Engineer: How does a nanobody hold a surface that offers mostly small or oily side chains, a few exposed backbone groups and the occasional arginine? That is the problem at this site on ribonuclease VapC from Alphaproteobacteria.

The target sequence is: MTHILDTNIAIHLRDGDPLVTSKATALEGPVLLSIISRVELEGGVYRESSEAGGRRARLDAMLRALPVLDFDREAADAYRTIIETAGYSRRKILDRMIAAQALVHRAALVTRNAADFQDIPGLILVEW

The starting nanobody is: EVQLVESGGGLVQAGGSLRLSCVASGITISDRKMAWYRQPPGNERDWVATIFLGGTYYADSVKGRFTVSRDNAKNTLYLQMNSLEPEDTATYYCWDNRYDIWGQGTLVTVSS

The two are predicted to dock like this:
Amino acid sequence: MTHILDTNIAIHLRDGDPLVTSKATALEGPVLLSIISRVELEGGVYRESSEAGGRRARLDAMLRALPVLDFDREAADAYRTIIETAGYSRRKILDRMIAAQALVHRAALVTRNAADFQDIPGLILVEW
Amino acid sequence: EVQLVESGGGLVQAGGSLRLSCVASGITISDRKMAWYRQPPGNERDWVATIFLGGTYYADSVKGRFTVSRDNAKNTLYLQMNSLEPEDTATYYCWDNRYDIWGQGTLVTVSS
């Protein structure tokens, strides 16, 4: 089973959280990052100037270790279906874009908060 | 083309040691999430060890006895197996996360 990490999980993995790293290591099958998460992580590198060098190095290591899944036309169509079913929410755009990628690829979305995704039919969730 | 080729398996007596090699071609293996799995005769494939983000991780059944390592210059992943037990008898497989590819496997038989 292919797994896609949500952005919160990806942040913890970048930061070397031992529980998150152990669980990501133990996942069976391919583990992917979303391009949406990468964009958010790139922004986060420079949010606090005193830690930018360390965050840059850790993000670069993670990007070398895991493939990044692009957001394409099929994912945009899946996103449309999500909002048709669950209703539009500005606050959930990025999370739902990642969920759309998971639907297209029949991948499990890995998250610490499965409740945020319960309104998306057909989404396979792995809660940590 | 991208390939993983395992070698180093064979027959060994309990308490013995073996080192398995996984030579990659068509890709550079440095920094990648990679793992060793094993399939005992007549059983499902079990996770053995993973190398990921500068760390190494092991199944409880092999902790302290097995060591996964990587030689970037040789583009090779290793599994050093010490204190082998009959229960370690299996076909051992190398796996790469990025391409989701497996080697052909190398058979390890541990006799009493």

Analyst: It has to cover the nonpolar patches without leaving polar groups unpaired. All structures and outcomes here come from computation rather than measurement, so real binding may differ. Numbering is sequential along each chain, not by an antibody scheme.

Engineer: The first round puts serine in place of Tyr99, a CDR3 residue with no steady target contact. What happens?

Analyst: Predicted binding is about the same, so the starting nanobody remains the working design. Ser99 makes no steady contact either. The binder's Lys33 and Arg98 gain hydrogen bonds to the target's backbone, without evident benefit.

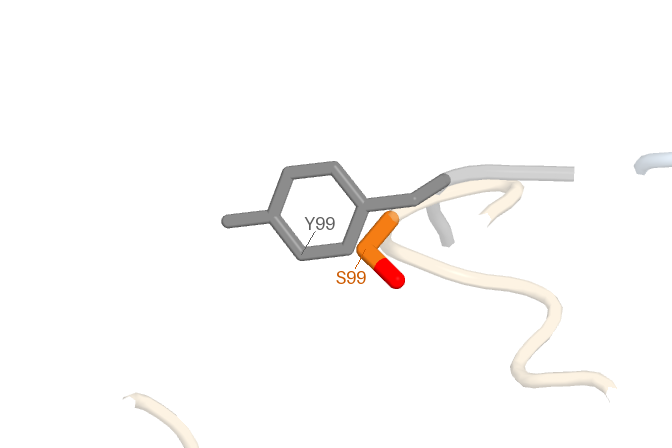
Serine in place of Tyr99, with no target residue near enough to draw; close-ups show old side chains in gray, new ones in orange and target residues in blue. Throughout, dashed lines are the polar contacts of just the one model drawn; the text follows the consensus of the predictions, so the two can differ.

Engineer: What about histidine in place of Arg32, methionine in place of Leu53 and asparagine in place of Asp100? In CDR1, Arg32 grazes the target's Ala65. In CDR2, Leu53 rests on its Leu13 and Ala65, and in CDR3, Asp100 meets its Pro30.

Analyst: Predicted affinity holds level, and the changes are set aside. His32 brushes the target's Arg64 and Ala65, Met53 moves to its Met62, and Asn100 stays on Pro30. One nonpolar contact may simply substitute for another.

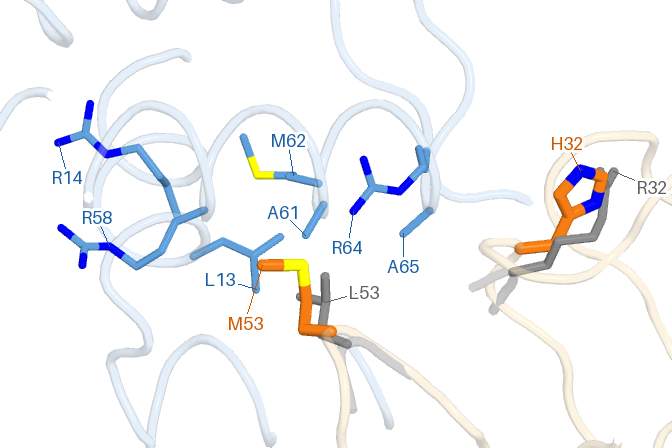
Methionine in place of Leu53 and histidine in place of Arg32, near the target's Leu13, Met62, Arg64 and Ala65.

Engineer: And asparagine in place of Asp100 alone, against the target's Pro30?

Analyst: It is predicted to be harmless, though no gain, and is not kept. The similarly sized amide preserves the contact, suggesting the negative charge is dispensable.

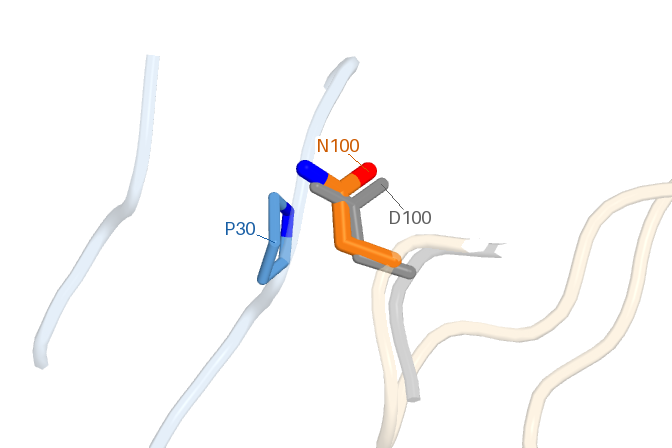
Asparagine in place of Asp100, beside the target's Pro30.

Engineer: Suppose that same neighbor of Pro30 is changed differently, with lysine in place of Asp100.

Analyst: Predicted affinity falls steeply, and the binder has no reliable placement. Since asparagine is tolerated, lysine's length or positive charge is a likelier cause than losing the acid.

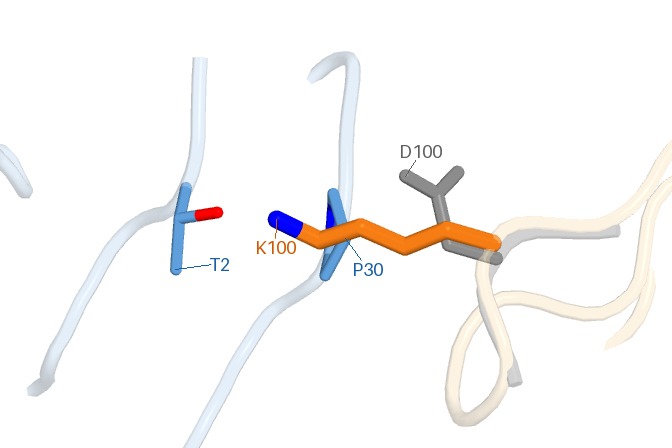
Lysine in place of Asp100, overlaid on the earlier pose near the target's Thr2 and Pro30.

Engineer: Next is tyrosine in place of Arg98, which lies in CDR3 against the target's Pro67.

Analyst: Predicted binding is stronger, and this becomes the working design. Tyr98 covers the target's Leu66 as well as Pro67. Aromatic rings often sit well against proline, which may contribute here.

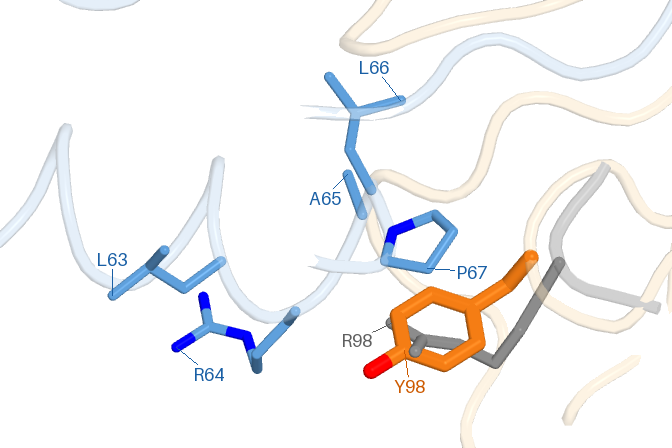
Tyrosine in place of Arg98, along the target's Leu63 to Pro67.

Engineer: Now take arginine in place of Leu53, methionine in place of Gly55 and valine in place of Asn97. Leu53 touches the target's Leu13, and Gly55 in CDR2 has no steady partner. Asn97 in CDR3 meets the target's Pro30 and hydrogen bonds to its Val31 backbone.

Analyst: The combination is predicted to impair binding severely, leaving no trustworthy pose. Valine's side chain cannot hydrogen bond, and arginine brings charge to an oily patch, but neither can be singled out.

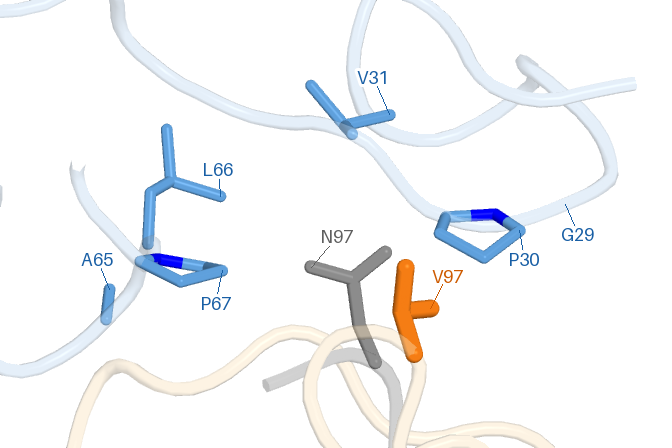
Valine in place of Asn97, overlaid on the earlier pose near the target's Pro30, Val31 and Ala65.

Engineer: How about histidine in place of Phe52, aspartate in place of Tyr57 and phenylalanine in place of Tyr98? In CDR2, Phe52 spans the target's Leu13, Thr25, Ala65 and Leu66, and Tyr57 leans on its Thr25. Tyr98 covers its Leu66 and Pro67.

Analyst: Predicted binding is far weaker, and the pose becomes uncertain. Making two CDR2 aromatics more polar plausibly spoils their packing, although the lost hydroxyl at position 98 could also matter.

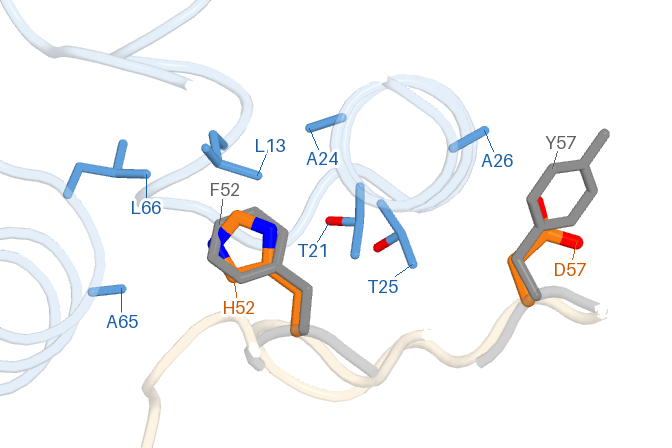
Histidine in place of Phe52 and aspartate in place of Tyr57, near the target's Leu13, Thr25, Ala65 and Leu66.

Engineer: What does methionine in place of Lys33 do? This CDR1 lysine lies on the target's Thr25 and hydrogen bonds to its Ala24 backbone.

Analyst: Predicted affinity drops sharply. The binder adopts a different pose, with Met33 against the target's Ala61 and Met62. The lysine's hydrogen bond may help fix the orientation in this particular design.

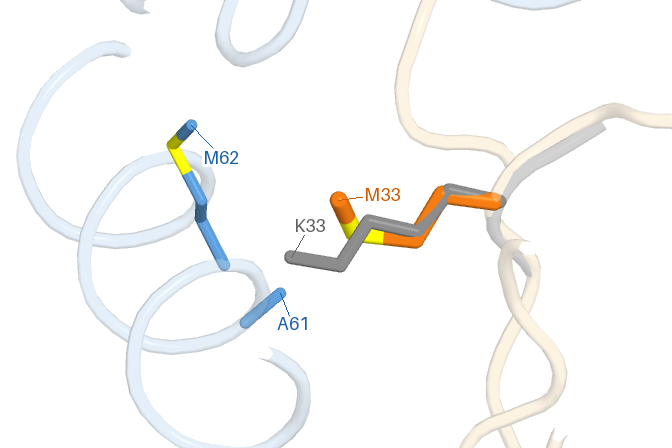
Methionine in place of Lys33, with the old binder overlaid on the new pose beside the target's Ala61 and Met62.

Engineer: Consider phenylalanine in place of Asp31, glutamate in place of Thr50 and leucine in place of Trp95. Asp31 in CDR1 forms a salt bridge with the target's Arg64, Thr50 in CDR2 touches its Thr25, and Trp95 in CDR3 covers its Gly29 and Pro30.

Analyst: Together they are predicted to be very harmful, and no dependable pose emerges. A charge pair and a broad ring disappear while an acid arrives beside Thr25, so the blame cannot be divided.

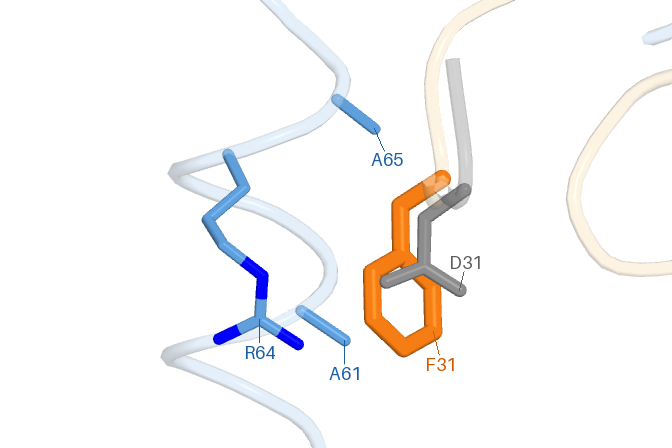
Phenylalanine in place of Asp31, overlaid on the earlier pose near the target's Ala61, Arg64 and Ala65.

Engineer: And aspartate in place of Tyr98, the ring on the target's Leu66 and Pro67?

Analyst: Predicted affinity hardly moves, and tyrosine stays. Asp98 reaches only Pro67, but the binder's Lys33 gains a backbone-to-backbone hydrogen bond with the target's Ala65, which Leu53 now also touches. Those gains may compensate, so a ring is apparently not essential.

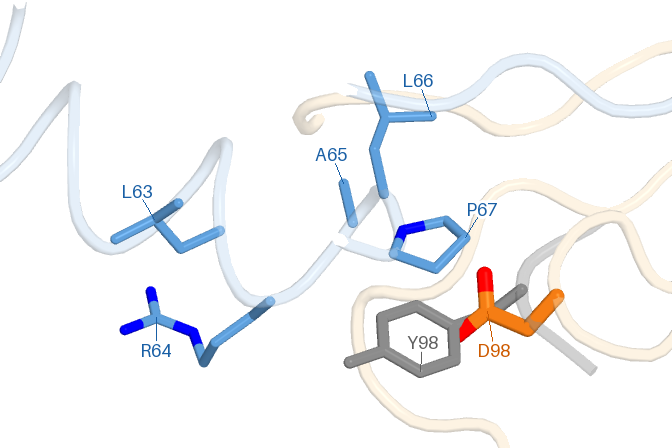
Aspartate in place of Tyr98, along the target's Leu63 to Pro67.

Engineer: The next round has phenylalanine in place of Gly55, phenylalanine in place of Tyr57 and leucine in place of Tyr98. Gly55 has no steady contact, Tyr57 meets the target's Thr25, and Tyr98 meets its Leu66 and Pro67.

Analyst: Predicted binding is essentially unchanged, so none is kept. Phe55 lies across the target's Pro18, Thr21, Ser22 and Thr25, Phe57 shifts to its Ala26, and Leu98 runs along its Arg64 to Pro67. However, the binder's Phe52 loses Leu66, and Leu53 loses Leu13. Gains and losses may cancel.

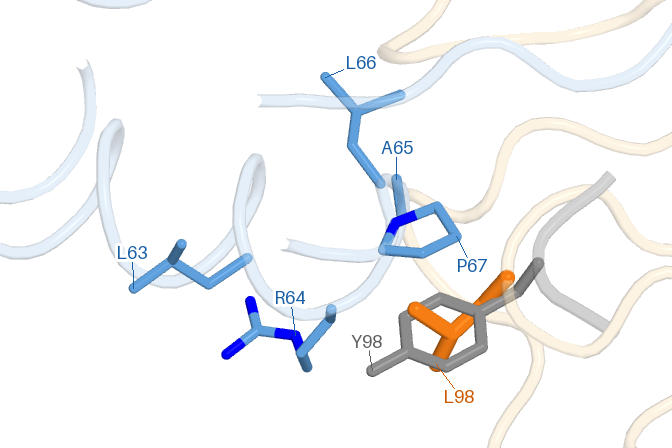
Leucine in place of Tyr98, along the target's Leu63 to Pro67.

Engineer: What follows from histidine in place of Asn97, which touches the target's Pro30 and bonds to its Val31 backbone?

Analyst: Predicted affinity plunges, and the binder cannot be placed with confidence. Histidine can hydrogen bond too, so the amide's compact shape and geometry probably matter.

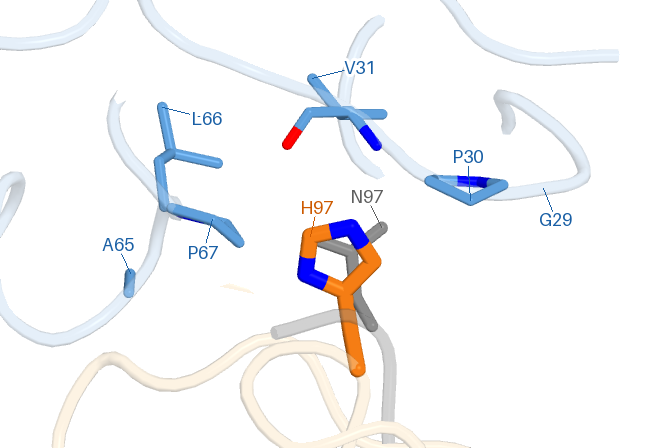
Histidine in place of Asn97, near the target's Pro30, Val31 and Ala65.

Engineer: And leucine in place of Tyr98 by itself, over the target's Leu66 and Pro67?

Analyst: Alone, it is predicted to impair binding greatly. Leu98 keeps only Pro67. So does aspartate, without the penalty, so that lost contact is not a sufficient explanation. The outcome seems to depend on how the remaining interface adjusts.

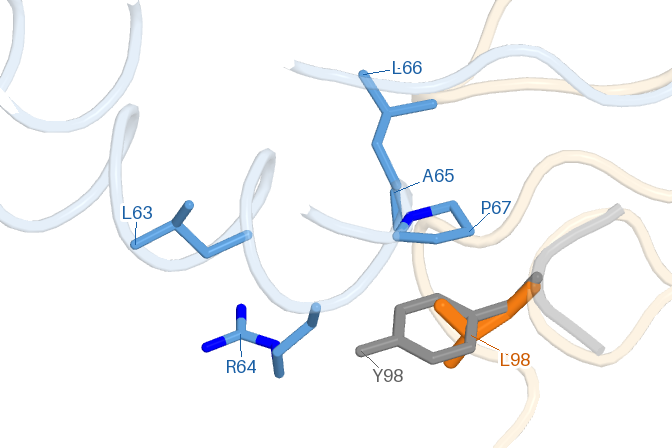
Leucine in place of Tyr98, beside the target's Leu66 and Pro67.

Engineer: Now combine aspartate in place of Thr28, methionine in place of Lys33 and asparagine in place of Asp100. Thr28 in CDR1 has no steady contact, Lys33 engages the target's Ala24 backbone and Thr25, and Asn100's predecessor touches its Pro30.

Analyst: Predicted affinity rises, and all three enter the working design. Asp28 has no steady partner, Met33 rests on Thr25, Asn100 keeps Pro30, and the binder's Tyr57 gains the target's Ser22. The contacts do not explain the gain. Methionine alone is predicted to be very harmful, so its effect appears to depend on the accompanying changes.

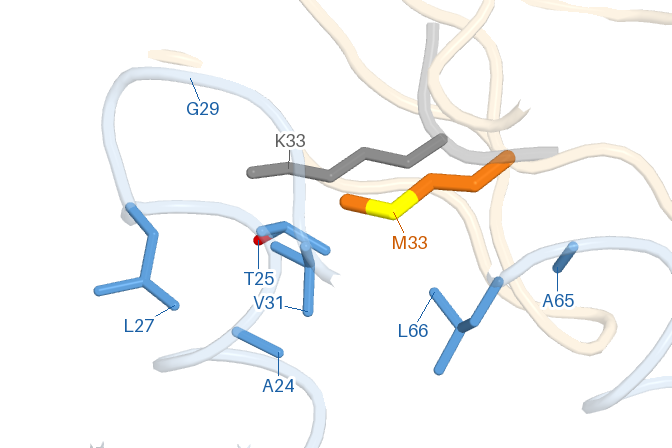
Methionine in place of Lys33, near the target's Ala24, Thr25, Val31 and Leu66.

Engineer: What about glutamate in place of Ser30, a CDR1 residue that only skims the target's Arg64?

Analyst: That is predicted to be helpful, and it is carried forward. Glu30 still only skims Arg64, with no salt bridge. Longer-range attraction between the opposite charges is a possible reason.

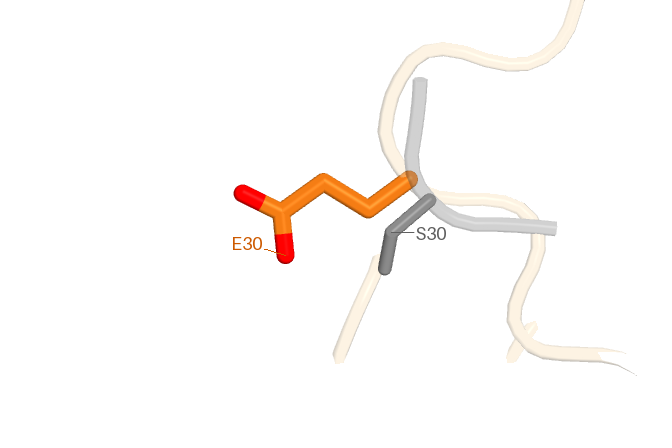
Glutamate in place of Ser30, with no target residue near enough to draw.

Engineer: Next door comes alanine in place of Asp31, which now touches the target's Ala61 and Arg64 and forms a salt bridge with the latter.

Analyst: Predicted binding is weaker. Ala31 still touches Arg64 but cannot pair with its charge. The binder's Leu53 also loses the target's Arg58, while Asn97 and Tyr98 lose their hold on its Ala65. The salt bridge probably steadies neighboring contacts.

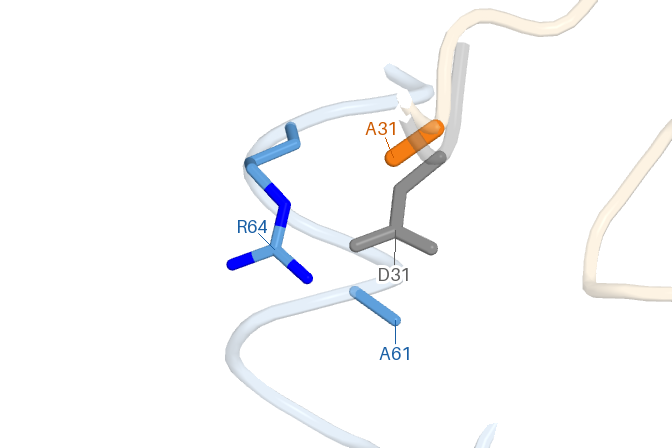
Alanine in place of Asp31, facing the target's Ala61 and Arg64.

Engineer: How does phenylalanine in place of Tyr57 fare? The tyrosine now lies along the target's Thr21, Ser22 and Thr25.

Analyst: It is predicted to be harmless, with no advantage, so tyrosine remains. Phe57 meets the same residues, suggesting that the ring matters more than the hydroxyl.

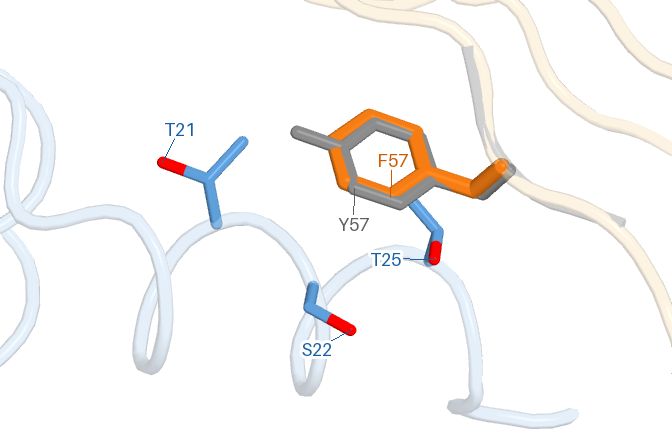
Phenylalanine in place of Tyr57, beside the target's Thr21, Ser22 and Thr25.

Engineer: And leucine in place of Trp95, which covers the target's Gly29 and Pro30?

Analyst: Predicted affinity falls a long way. Leu95 makes no steady contact, and the binder's Asn97 loses its bond to the target's Ala65. New hydrogen bonds from the binder's Tyr37 and Thr50 do not compensate. Leucine probably lacks the reach and flat face to cover this loop.

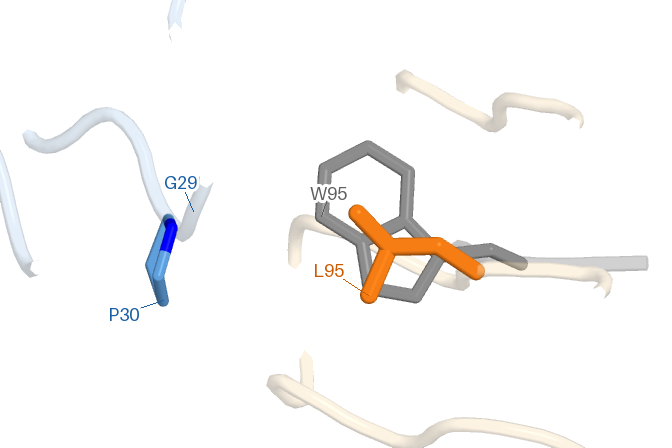
Leucine in place of Trp95, by the target's Gly29 and Pro30.

Engineer: Take phenylalanine in place of Leu53, phenylalanine in place of Tyr57 and leucine in place of Asn97. Leu53 now sits among the target's Thr21, Arg58, Ala61 and Met62, Tyr57 lies along its Thr21, Ser22 and Thr25, and Asn97 bonds to its Val31 and Ala65 backbones.

Analyst: Predicted binding is much weaker, with no credible pose. Phe57 is tolerated alone, so suspicion falls on crowding at position 53, the lost hydrogen bonds at 97, or both.

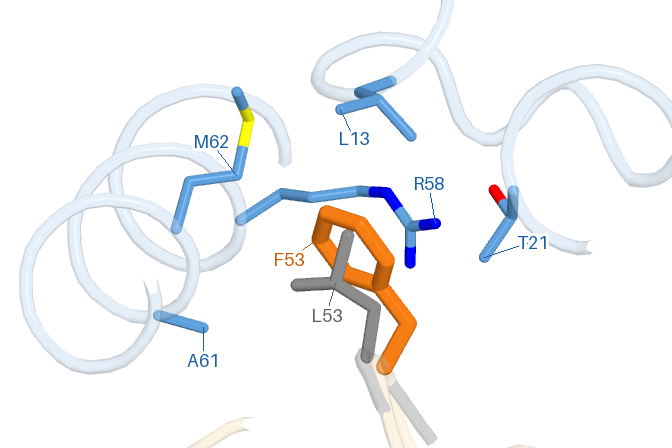
Phenylalanine in place of Leu53, overlaid on the earlier pose near the target's Thr21, Arg58, Ala61 and Met62.

Engineer: Which design comes out best overall?

Analyst: The one carrying Asp28, Glu30, Met33, Tyr98 and Asn100. Its interface is modelled with confidence, and its predicted binding is far stronger than the starting nanobody's.

Its sequence is: EVQLVESGGGLVQAGGSLRLSCVASGIDIEDRMMAWYRQPPGNERDWVATIFLGGTYYADSVKGRFTVSRDNAKNTLYLQMNSLEPEDTATYYCWDNYYNIWGQGTLVTVSS

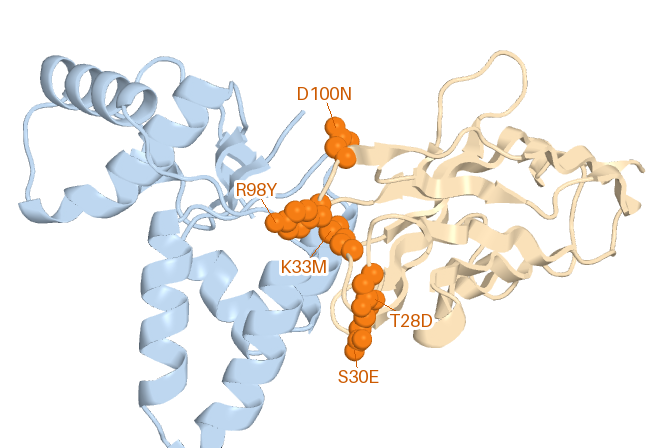
The whole final complex, with the target pale blue, the binder pale orange and side chains that differ from the start as orange spheres.

Engineer: So what does this target want from a binder?

Analyst: The predictions favor broad nonpolar cover with a few well-placed polar groups. On the binder, that means tryptophan at 95 over the target's Gly29 and Pro30, asparagine at 97 bonding to its Val31 and Ala65 backbones, and acids at 30 and 31 near its Arg64. Phe52 and Leu53 pack against the target's helices, though neither is tested alone, and either tyrosine or phenylalanine serves at 57. Tyrosine suits position 98, against the target's Leu66 and Pro67, with aspartate about equal in the one setting tried.

They disfavor lysine at 100, histidine at 97, leucine at 95 and alanine at 31. Leucine at 98 and methionine at 33 are poor as lone changes, and the methionine is favored only in company with Asp28 and Asn100.